# A minibinder interface with the methylmalonic aciduria and homocystinuria type D protein

A phenylalanine on a β-strand offers an aromatic packing surface on the target, the methylmalonic aciduria and homocystinuria type D protein from Cyanophyceae. A 67-residue minibinder covers this ring, laying its second strand along a neighbouring target loop and pairing its sixth with the target's N-terminal strand.

Target sequence: MLIVLQPCDCDLLKRSPIAEAQKDKLRRRFLKLGYAIAVQINRLGYAAAIFDPRTGLPLLARPGKLRLDDVAIVQATLGYRTTCSHGCSIVLHPTWGRAVYPSTLVSSAEPALVEQILREIAE

Starting binder: MKIFEVDIKPKNIKEEVKPYLIATLPVNGKFKGDLLFIVEDGKPVLYFYDFEKKEYKLVKIIAIELD

In silico complex, binder last:
Amino acid sequence: MLIVLQPCDCDLLKRSPIAEAQKDKLRRRFLKLGYAIAVQINRLGYAAAIFDPRTGLPLLARPGKLRLDDVAIVQATLGYRTTCSHGCSIVLHPTWGRAVYPSTLVSSAEPALVEQILREIAE
Amino acid sequence: MKIFEVDIKPKNIKEEVKPYLIATLPVNGKFKGDLLFIVEDGKPVLYFYDFEKKEYKLVKIIAIELD
């Protein structure tokens, strides 16, 4: 599983037009990156799924009954605190505070292969 | 870009633990296995069940910070 953390230009706790535009921009950036990674993983014969940060549903796979919650994954795996306002959970990043956007890709490939693909795409 | 590994070590799956299906993953138009969520000792653990090998593989975790 690859957890992708992106910094934001604003606090995500408040539901403002600026915060919503930021979330949409960072979602699109993640989906573009995640698609490129998933294609390379599949070319190497491994399975991959990108999870839509808005829905927790897979985009390149058949969905099961459980949706992924990116905020809950970050809390359970990285131990970062979370906060909730009006039914919306957000991550409290140790240096970025509430200005962080989490997203998730999953693969059957080993971490070292995923890291290699990441470095090649980020060049 | 900062990359770091997250080490969550599972124990053996107990008989009464029921996995939750998150997704069935394809490669080149063929479904290759199931992504499963399992609670072990109160912690979430992900497995990939490989249909061909008939084996559970632990899904290991890495994280990145983009910037």

All structures and binding changes here are computed predictions, not measurements. Each round modifies the working design, the best so far, and substitutions carry forward only where stated.

## The phenylalanine patch

Round 1 introduces p.Ala23Met in the binder's second strand, where alanine rests against target Pro58. The change seems to hurt predicted binding. Methionine reaches further, to target Ala49, Phe51, Ala61 and Val106, but binder Leu21 loses its backbone hydrogen bond to target Leu66. The extra bulk probably displaces the strand.

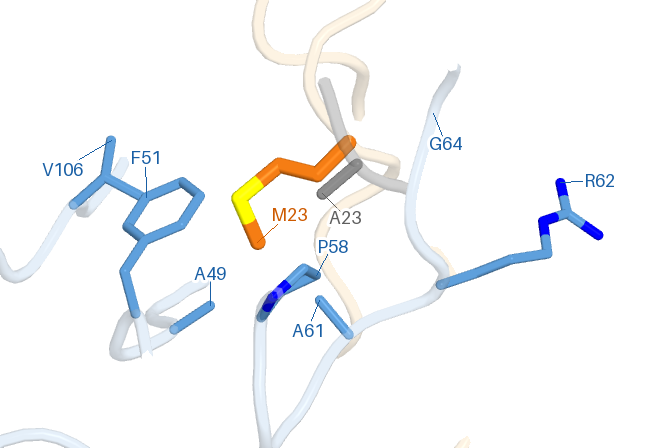
The p.Ala23Met site, with the old side chain gray, the new one orange, and target residues including Phe51, Pro58 and Val106 blue. Each close-up shows one of several predicted models, with close polar atoms joined by dashes; a bond that most other predictions lack is treated as absent in the text.

Round 2 combines p.Ile22Arg, p.Leu35Ile and p.Lys60His. Binder Ile22 and Leu35 both touch target Phe51, while binder Lys60 forms a salt bridge with target Glu110. All told, the variant is predicted to bind about as well as the working design. Position 35 loses the ring and the salt bridge disappears, but arginine keeps the ring contact and hydrogen-bonds to the backbone of target Arg67. Gains and losses may cancel.

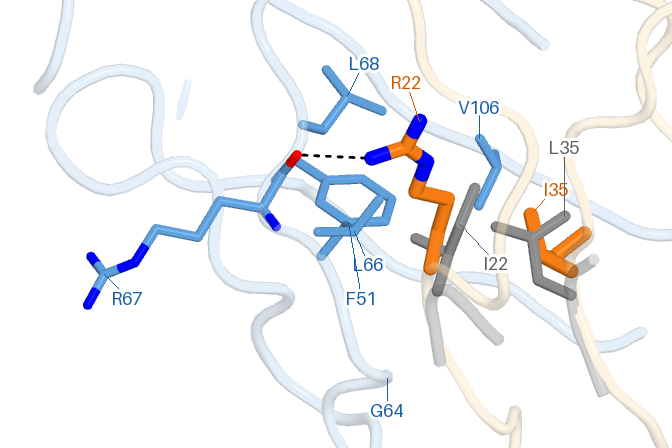
Substitutions p.Ile22Arg and p.Leu35Ile beside target Phe51, Arg67 and Val106.

Round 3 pairs p.Ala23Pro with p.Ala63Gln, replacing alanines that touch target Pro58 and Leu78, respectively. For this variant, modelled binding is far weaker than that of the working design. No reliable pose emerges, so new contacts are unknown. Proline may distort the second strand, or glutamine may crowd the sixth.

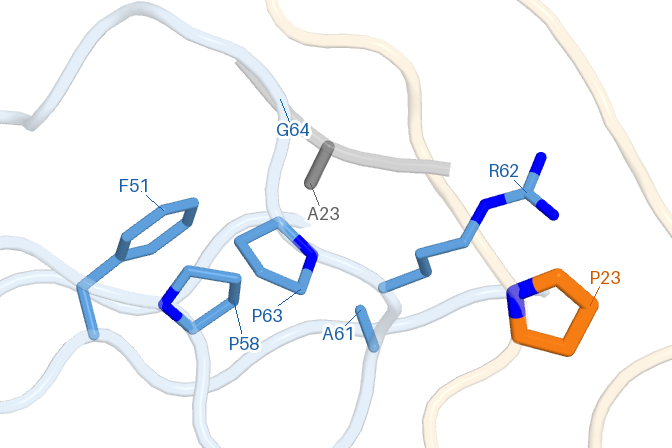
Substitution p.Ala23Pro, laid onto the earlier design's pose, near target Phe51, Pro58 and Ala61.

## The N-terminal strand and its flanking helices

Round 4 makes p.Ile64Val in the sixth strand, where isoleucine lies against target Leu2, Val4 and Leu118. Placed in the working design, it shifts predicted binding favorably and is carried forward. Valine keeps those partners and the backbone bonds to target Ile3 and Leu5. Elsewhere, binder Met1 reaches target Glu123, and binder Glu5 no longer sits near the like-charged target Glu115. The smaller side chain may let the binder settle better, although the local contacts do not show this.

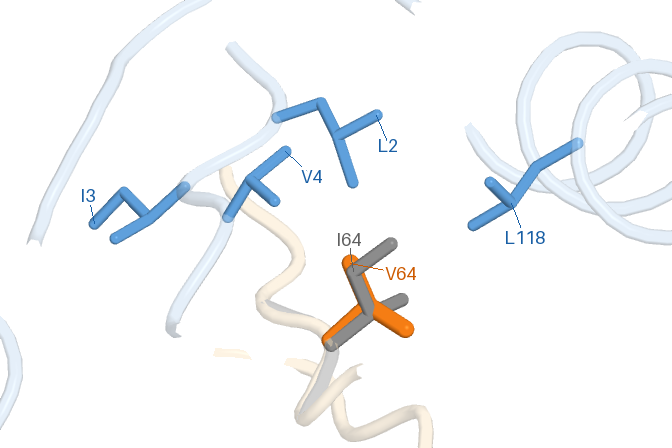
Substitution p.Ile64Val among target Leu2, Ile3, Val4 and Leu118.

Round 5 brings p.Tyr20Leu, p.Pro44Ile and p.Leu66Met. The tyrosine touches target Leu66, the proline target Ala76, and the binder's terminal leucine target Val4 and Gln6. In silico, affinity is on par with the working design. Isoleucine adds target Ile73 and methionine adds target Leu33, perhaps offset by binder Ile22 losing target Leu66.

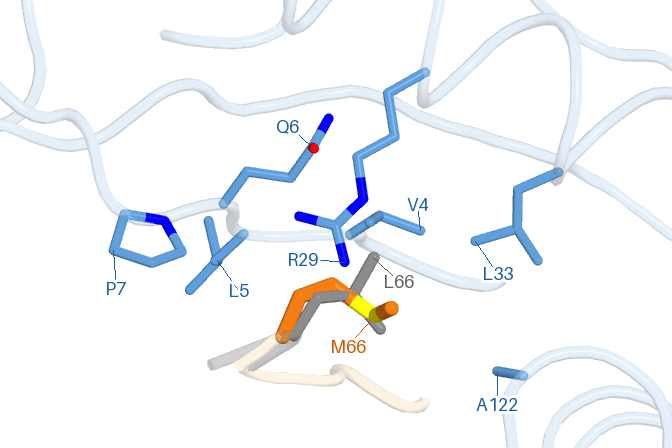
Substitution p.Leu66Met with target Val4, Gln6 and Leu33.

Round 6 tests p.Ile62Leu, at a sixth-strand residue contacting target Leu2 and Val114. With this substitution, the binder ends up with much the same predicted binding. Leucine adds target Glu115 and preserves the backbone bonds to target Met1 and Ile3, suggesting that either isomer fits.

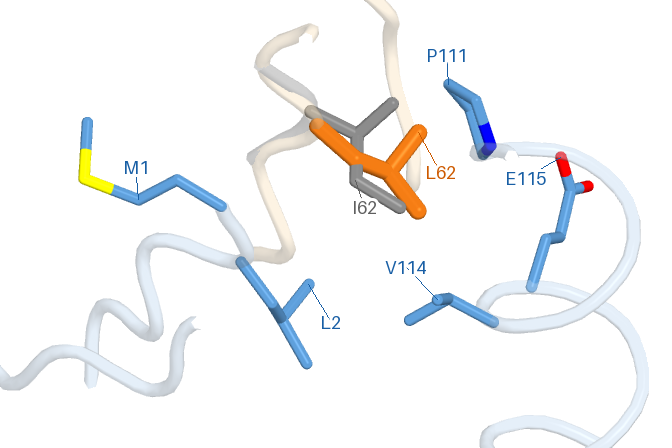
Substitution p.Ile62Leu near target Leu2, Val114 and Glu115.

Round 7 reverses a first-strand charge with p.Glu5Lys, where glutamate only grazes target Pro111. The change seems to do little to computed binding. Lysine finds no lasting partner, so the position is probably too peripheral for its charge to matter much.

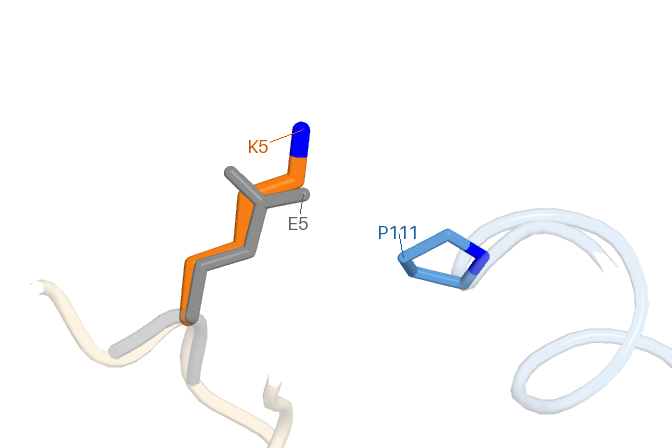
Substitution p.Glu5Lys with target Pro111.

## The loop along the binder's second strand

Round 8 combines p.Ile22Leu and p.Phe37Gln. The isoleucine sits among target Phe51, Leu66 and Leu68, and the third-strand phenylalanine also touches target Leu66. All told, the variant is predicted to bind more strongly, and both substitutions are kept. The new residues retain those partners, while binder Leu25 gains target Ala49 and binder Lys43 gains target Ala76, though binder Glu5 again nears target Glu115. Subtle repacking is plausible, but neither substitution can be credited alone.

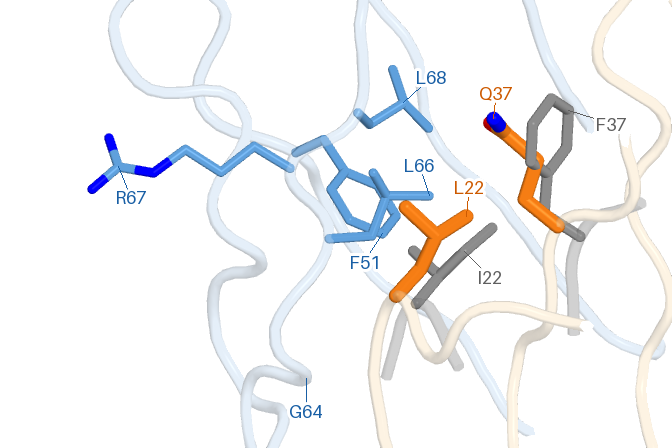
Substitutions p.Ile22Leu and p.Phe37Gln beside target Phe51, Leu66 and Leu68.

Round 9 introduces p.Thr24Trp, p.Lys43Phe and p.Lys60Phe. Their predecessors respectively hydrogen-bond to target Arg62, touch target Ala76 and pair with target Glu110. This variant's modelled binding is far weaker than that of the working design. The rings at 24 and 43 add target Pro63 and Gln75, but threonine's additional hydrogen bond to target Arg62 goes, leaving the backbone one, and the salt bridge breaks. Round 2 tolerates losing that bridge, so the missing hydrogen bond or aromatic bulk may matter more.

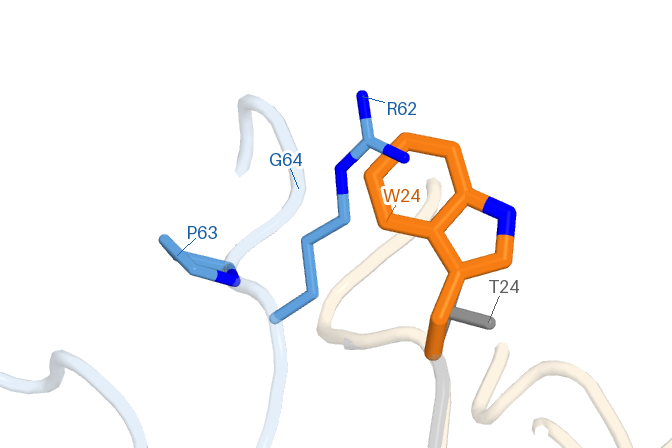
Substitution p.Thr24Trp alongside target Arg62, Pro63 and Gly64.

Round 10 makes p.Leu21Thr, p.Leu25Tyr and p.Val59Gln. The first leucine touches target Gly64, the second target Ala47 through Ala49, and the valine target Met1 and Val106. Placed in the working design, the trio shifts predicted binding very unfavorably. Tyrosine and glutamine hydrogen-bond to the target backbone at Ala49 and Ser107, respectively, and position 59 loses target Met1. Burying polar groups may cost more than these bonds repay.

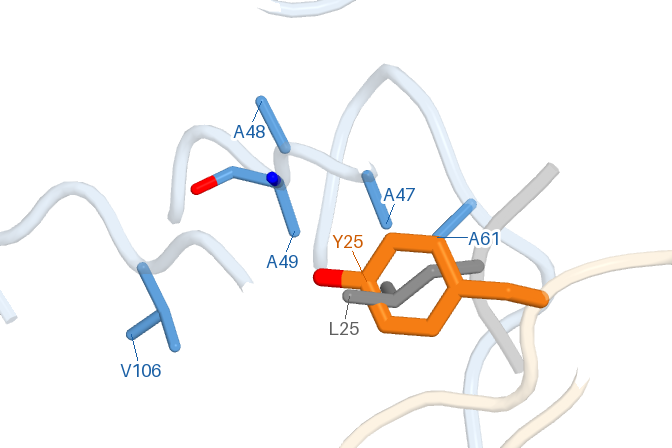
Substitution p.Leu25Tyr with target Ala47, Ala48, Ala49 and Ala61.

Round 11 applies p.Leu22Glu to the leucine nestled among target Phe51, Leu66 and Leu68. In silico, affinity declines relative to the working design. Glutamate hydrogen-bonds to the backbone of target Leu68 but leaves target Phe51. Isoleucine, leucine and even arginine all reach that ring, suggesting that this position needs enough hydrocarbon to cover it.

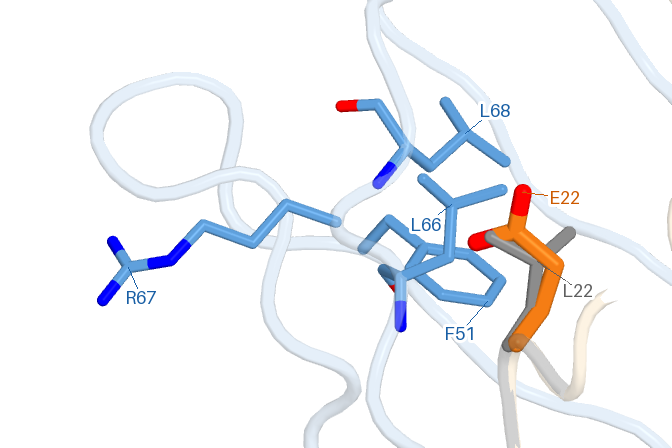
Substitution p.Leu22Glu among target Phe51, Leu66, Arg67 and Leu68.

## The C-terminal helix

Round 12 tests p.Ile62Thr, where isoleucine now touches target Leu2 and Glu115. Here the binder is predicted to end up binding about as well as before. Threonine gives up the glutamate contact but keeps target Leu2 and both backbone bonds, which probably provide most of this position's contribution.

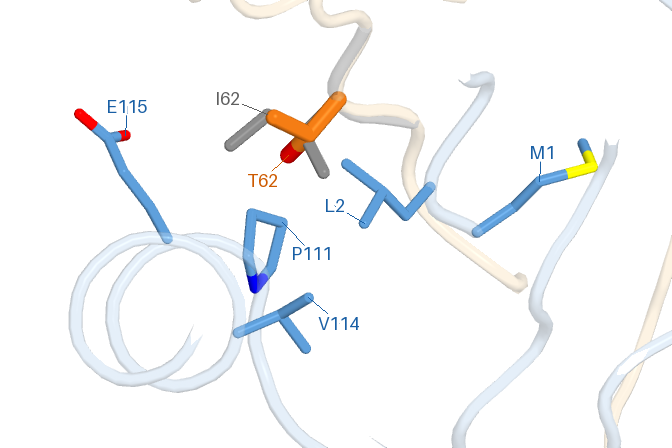
Substitution p.Ile62Thr near target Met1, Leu2 and Glu115.

Round 13 combines p.Ile3Lys, p.Lys43Val and p.Leu46Ser. Binder Ile3 lies along target Glu115, Leu118 and Arg119, while the fourth-strand lysine and leucine touch target Ala76 and Val106, respectively. Together the changes seem to hurt predicted binding. The new lysine forms a salt bridge with target Glu115 but loses the other helix contacts, and valine and serine scarcely reach the target. Reduced nonpolar packing is a likely cause, though no single substitution is isolated.

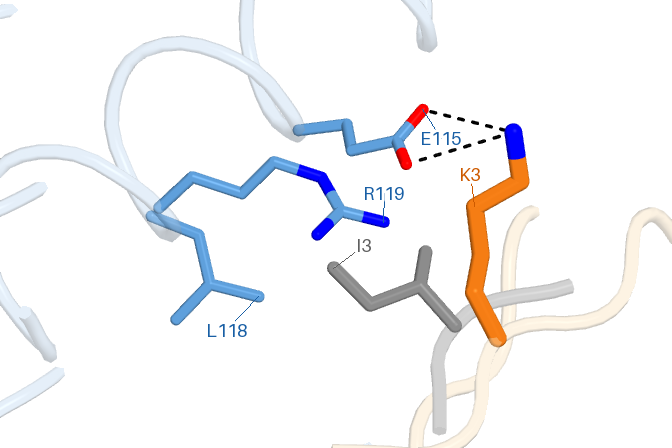
Substitution p.Ile3Lys beside target Glu115, Leu118 and Arg119.

## The rim, from target Ala47 to Ala76

Round 14 pairs p.Val27Phe with p.Phe48Tyr. The valine covers target Gly45, Tyr46 and Ala47, and binder Phe48 meets target Ala47 and Ser108. All told, the variant is expected to bind more weakly. Position 27 now touches target Asn42 and Gly45, and both positions lose target Ala47, suggesting that the larger residues fit this loop less closely.

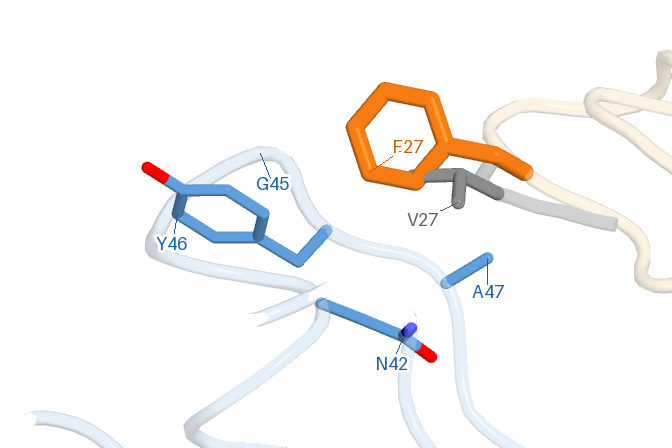
Substitution p.Val27Phe with target Asn42, Gly45, Tyr46 and Ala47.

Round 15 makes p.Lys32Ile at a third-strand lysine with no persistent target partner. This variant's computed binding is on par with that of the working design. Isoleucine reaches target Ala47, apparently too small a gain to matter alone.

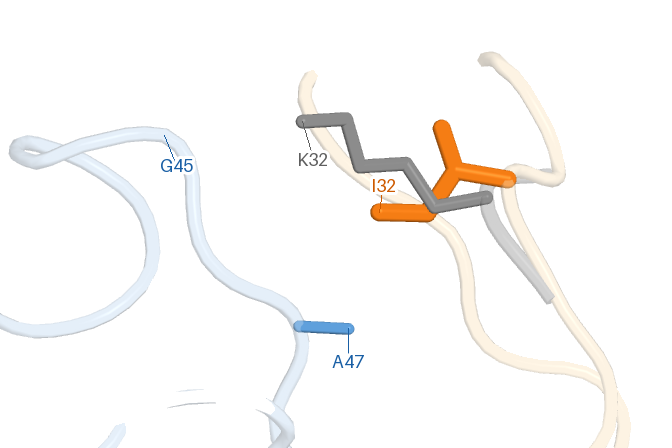
Substitution p.Lys32Ile near target Gly45 and Ala47.

Round 16 combines p.Pro26Ile, p.Lys32Ile and p.Ile62Leu. The proline touches target Leu60 and Ala61, the lysine has no stable contact, and binder Ile62 meets target Leu2 and Glu115. Placed in the working design, the set shifts predicted binding favorably, and all three are kept. Position 26 retains only target Ala61, while 32 gains target Ala47 and 62 gains target Val114. The latter two substitutions are neutral singly, so replacing proline may help the second strand, or the three may act together; the contacts do not decide.

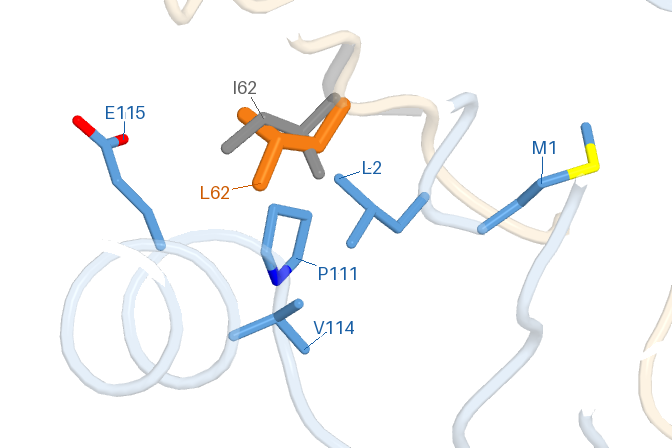
Substitution p.Ile62Leu with target Leu2, Pro111, Val114 and Glu115.

Round 17 introduces p.Pro44Trp in the fourth strand, where proline faces the helical target residues Ala72, Ile73 and Ala76. In silico, affinity falls below that of the working design. Tryptophan finds no new partner, and binder Lys43 loses target Ala76. Since isoleucine is tolerated here in round 5, excess size is a likelier cause than the loss of proline.

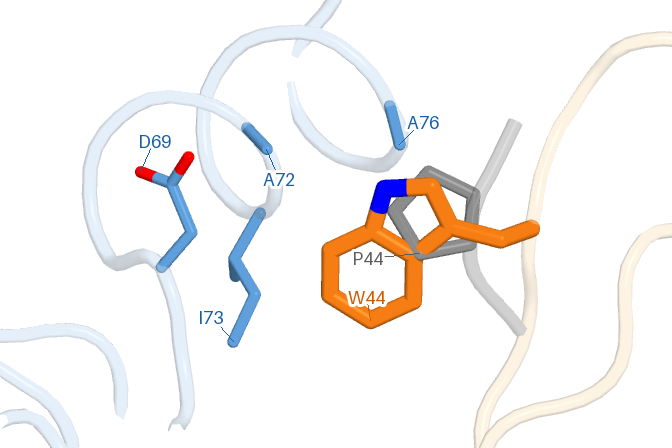
Substitution p.Pro44Trp facing target Ala72, Ile73 and Ala76.

## The interface as a whole

The best design comes from round 16 and carries p.Ile22Leu, p.Pro26Ile, p.Lys32Ile, p.Phe37Gln, p.Ile62Leu and p.Ile64Val. Its interface is confidently modelled, and its predicted binding is far better than that of the starting binder.

Final binder: MKIFEVDIKPKNIKEEVKPYLLATLIVNGKFIGDLLQIVEDGKPVLYFYDFEKKEYKLVKILAVELD

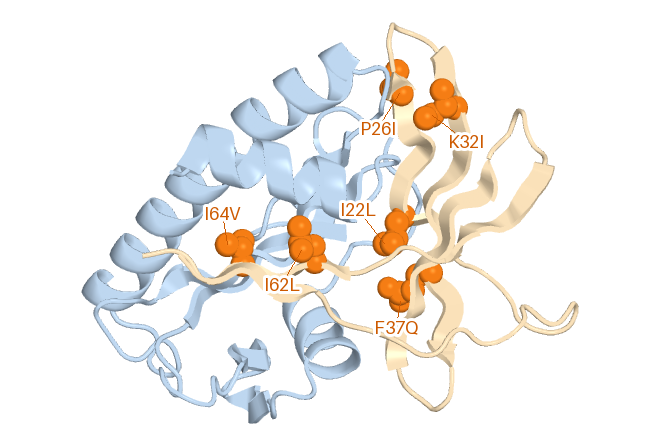
The final complex, with the target pale blue, the binder pale orange, and side chains that differ from the start as orange spheres.

The predictions favor a binder anchored by two runs of backbone hydrogen bonds: positions 21 to 24 along the target loop from Arg62 to Leu66, and positions 60 to 66 along target Met1 to Leu5. On the first, they favor leucine at 22 covering target Phe51, a small alanine at 23 and, on evidence from combined substitutions, threonine at 24. On the second, valine is preferred to isoleucine at 64, while 62 accepts isoleucine, leucine or threonine.

Around these anchors, the favored design has aliphatic side chains at binder positions 3, 21, 25, 26, 27, 32, 46 and 59, and glutamine at 37, although support for these comes only from combinations. The predictions argue against bulk at 23 or 44 and a carboxylate at 22, and more tentatively against proline at 23 and aromatic rings at 24, 25 or 27. They also discourage giving up close nonpolar packing for a new hydrogen bond or salt bridge.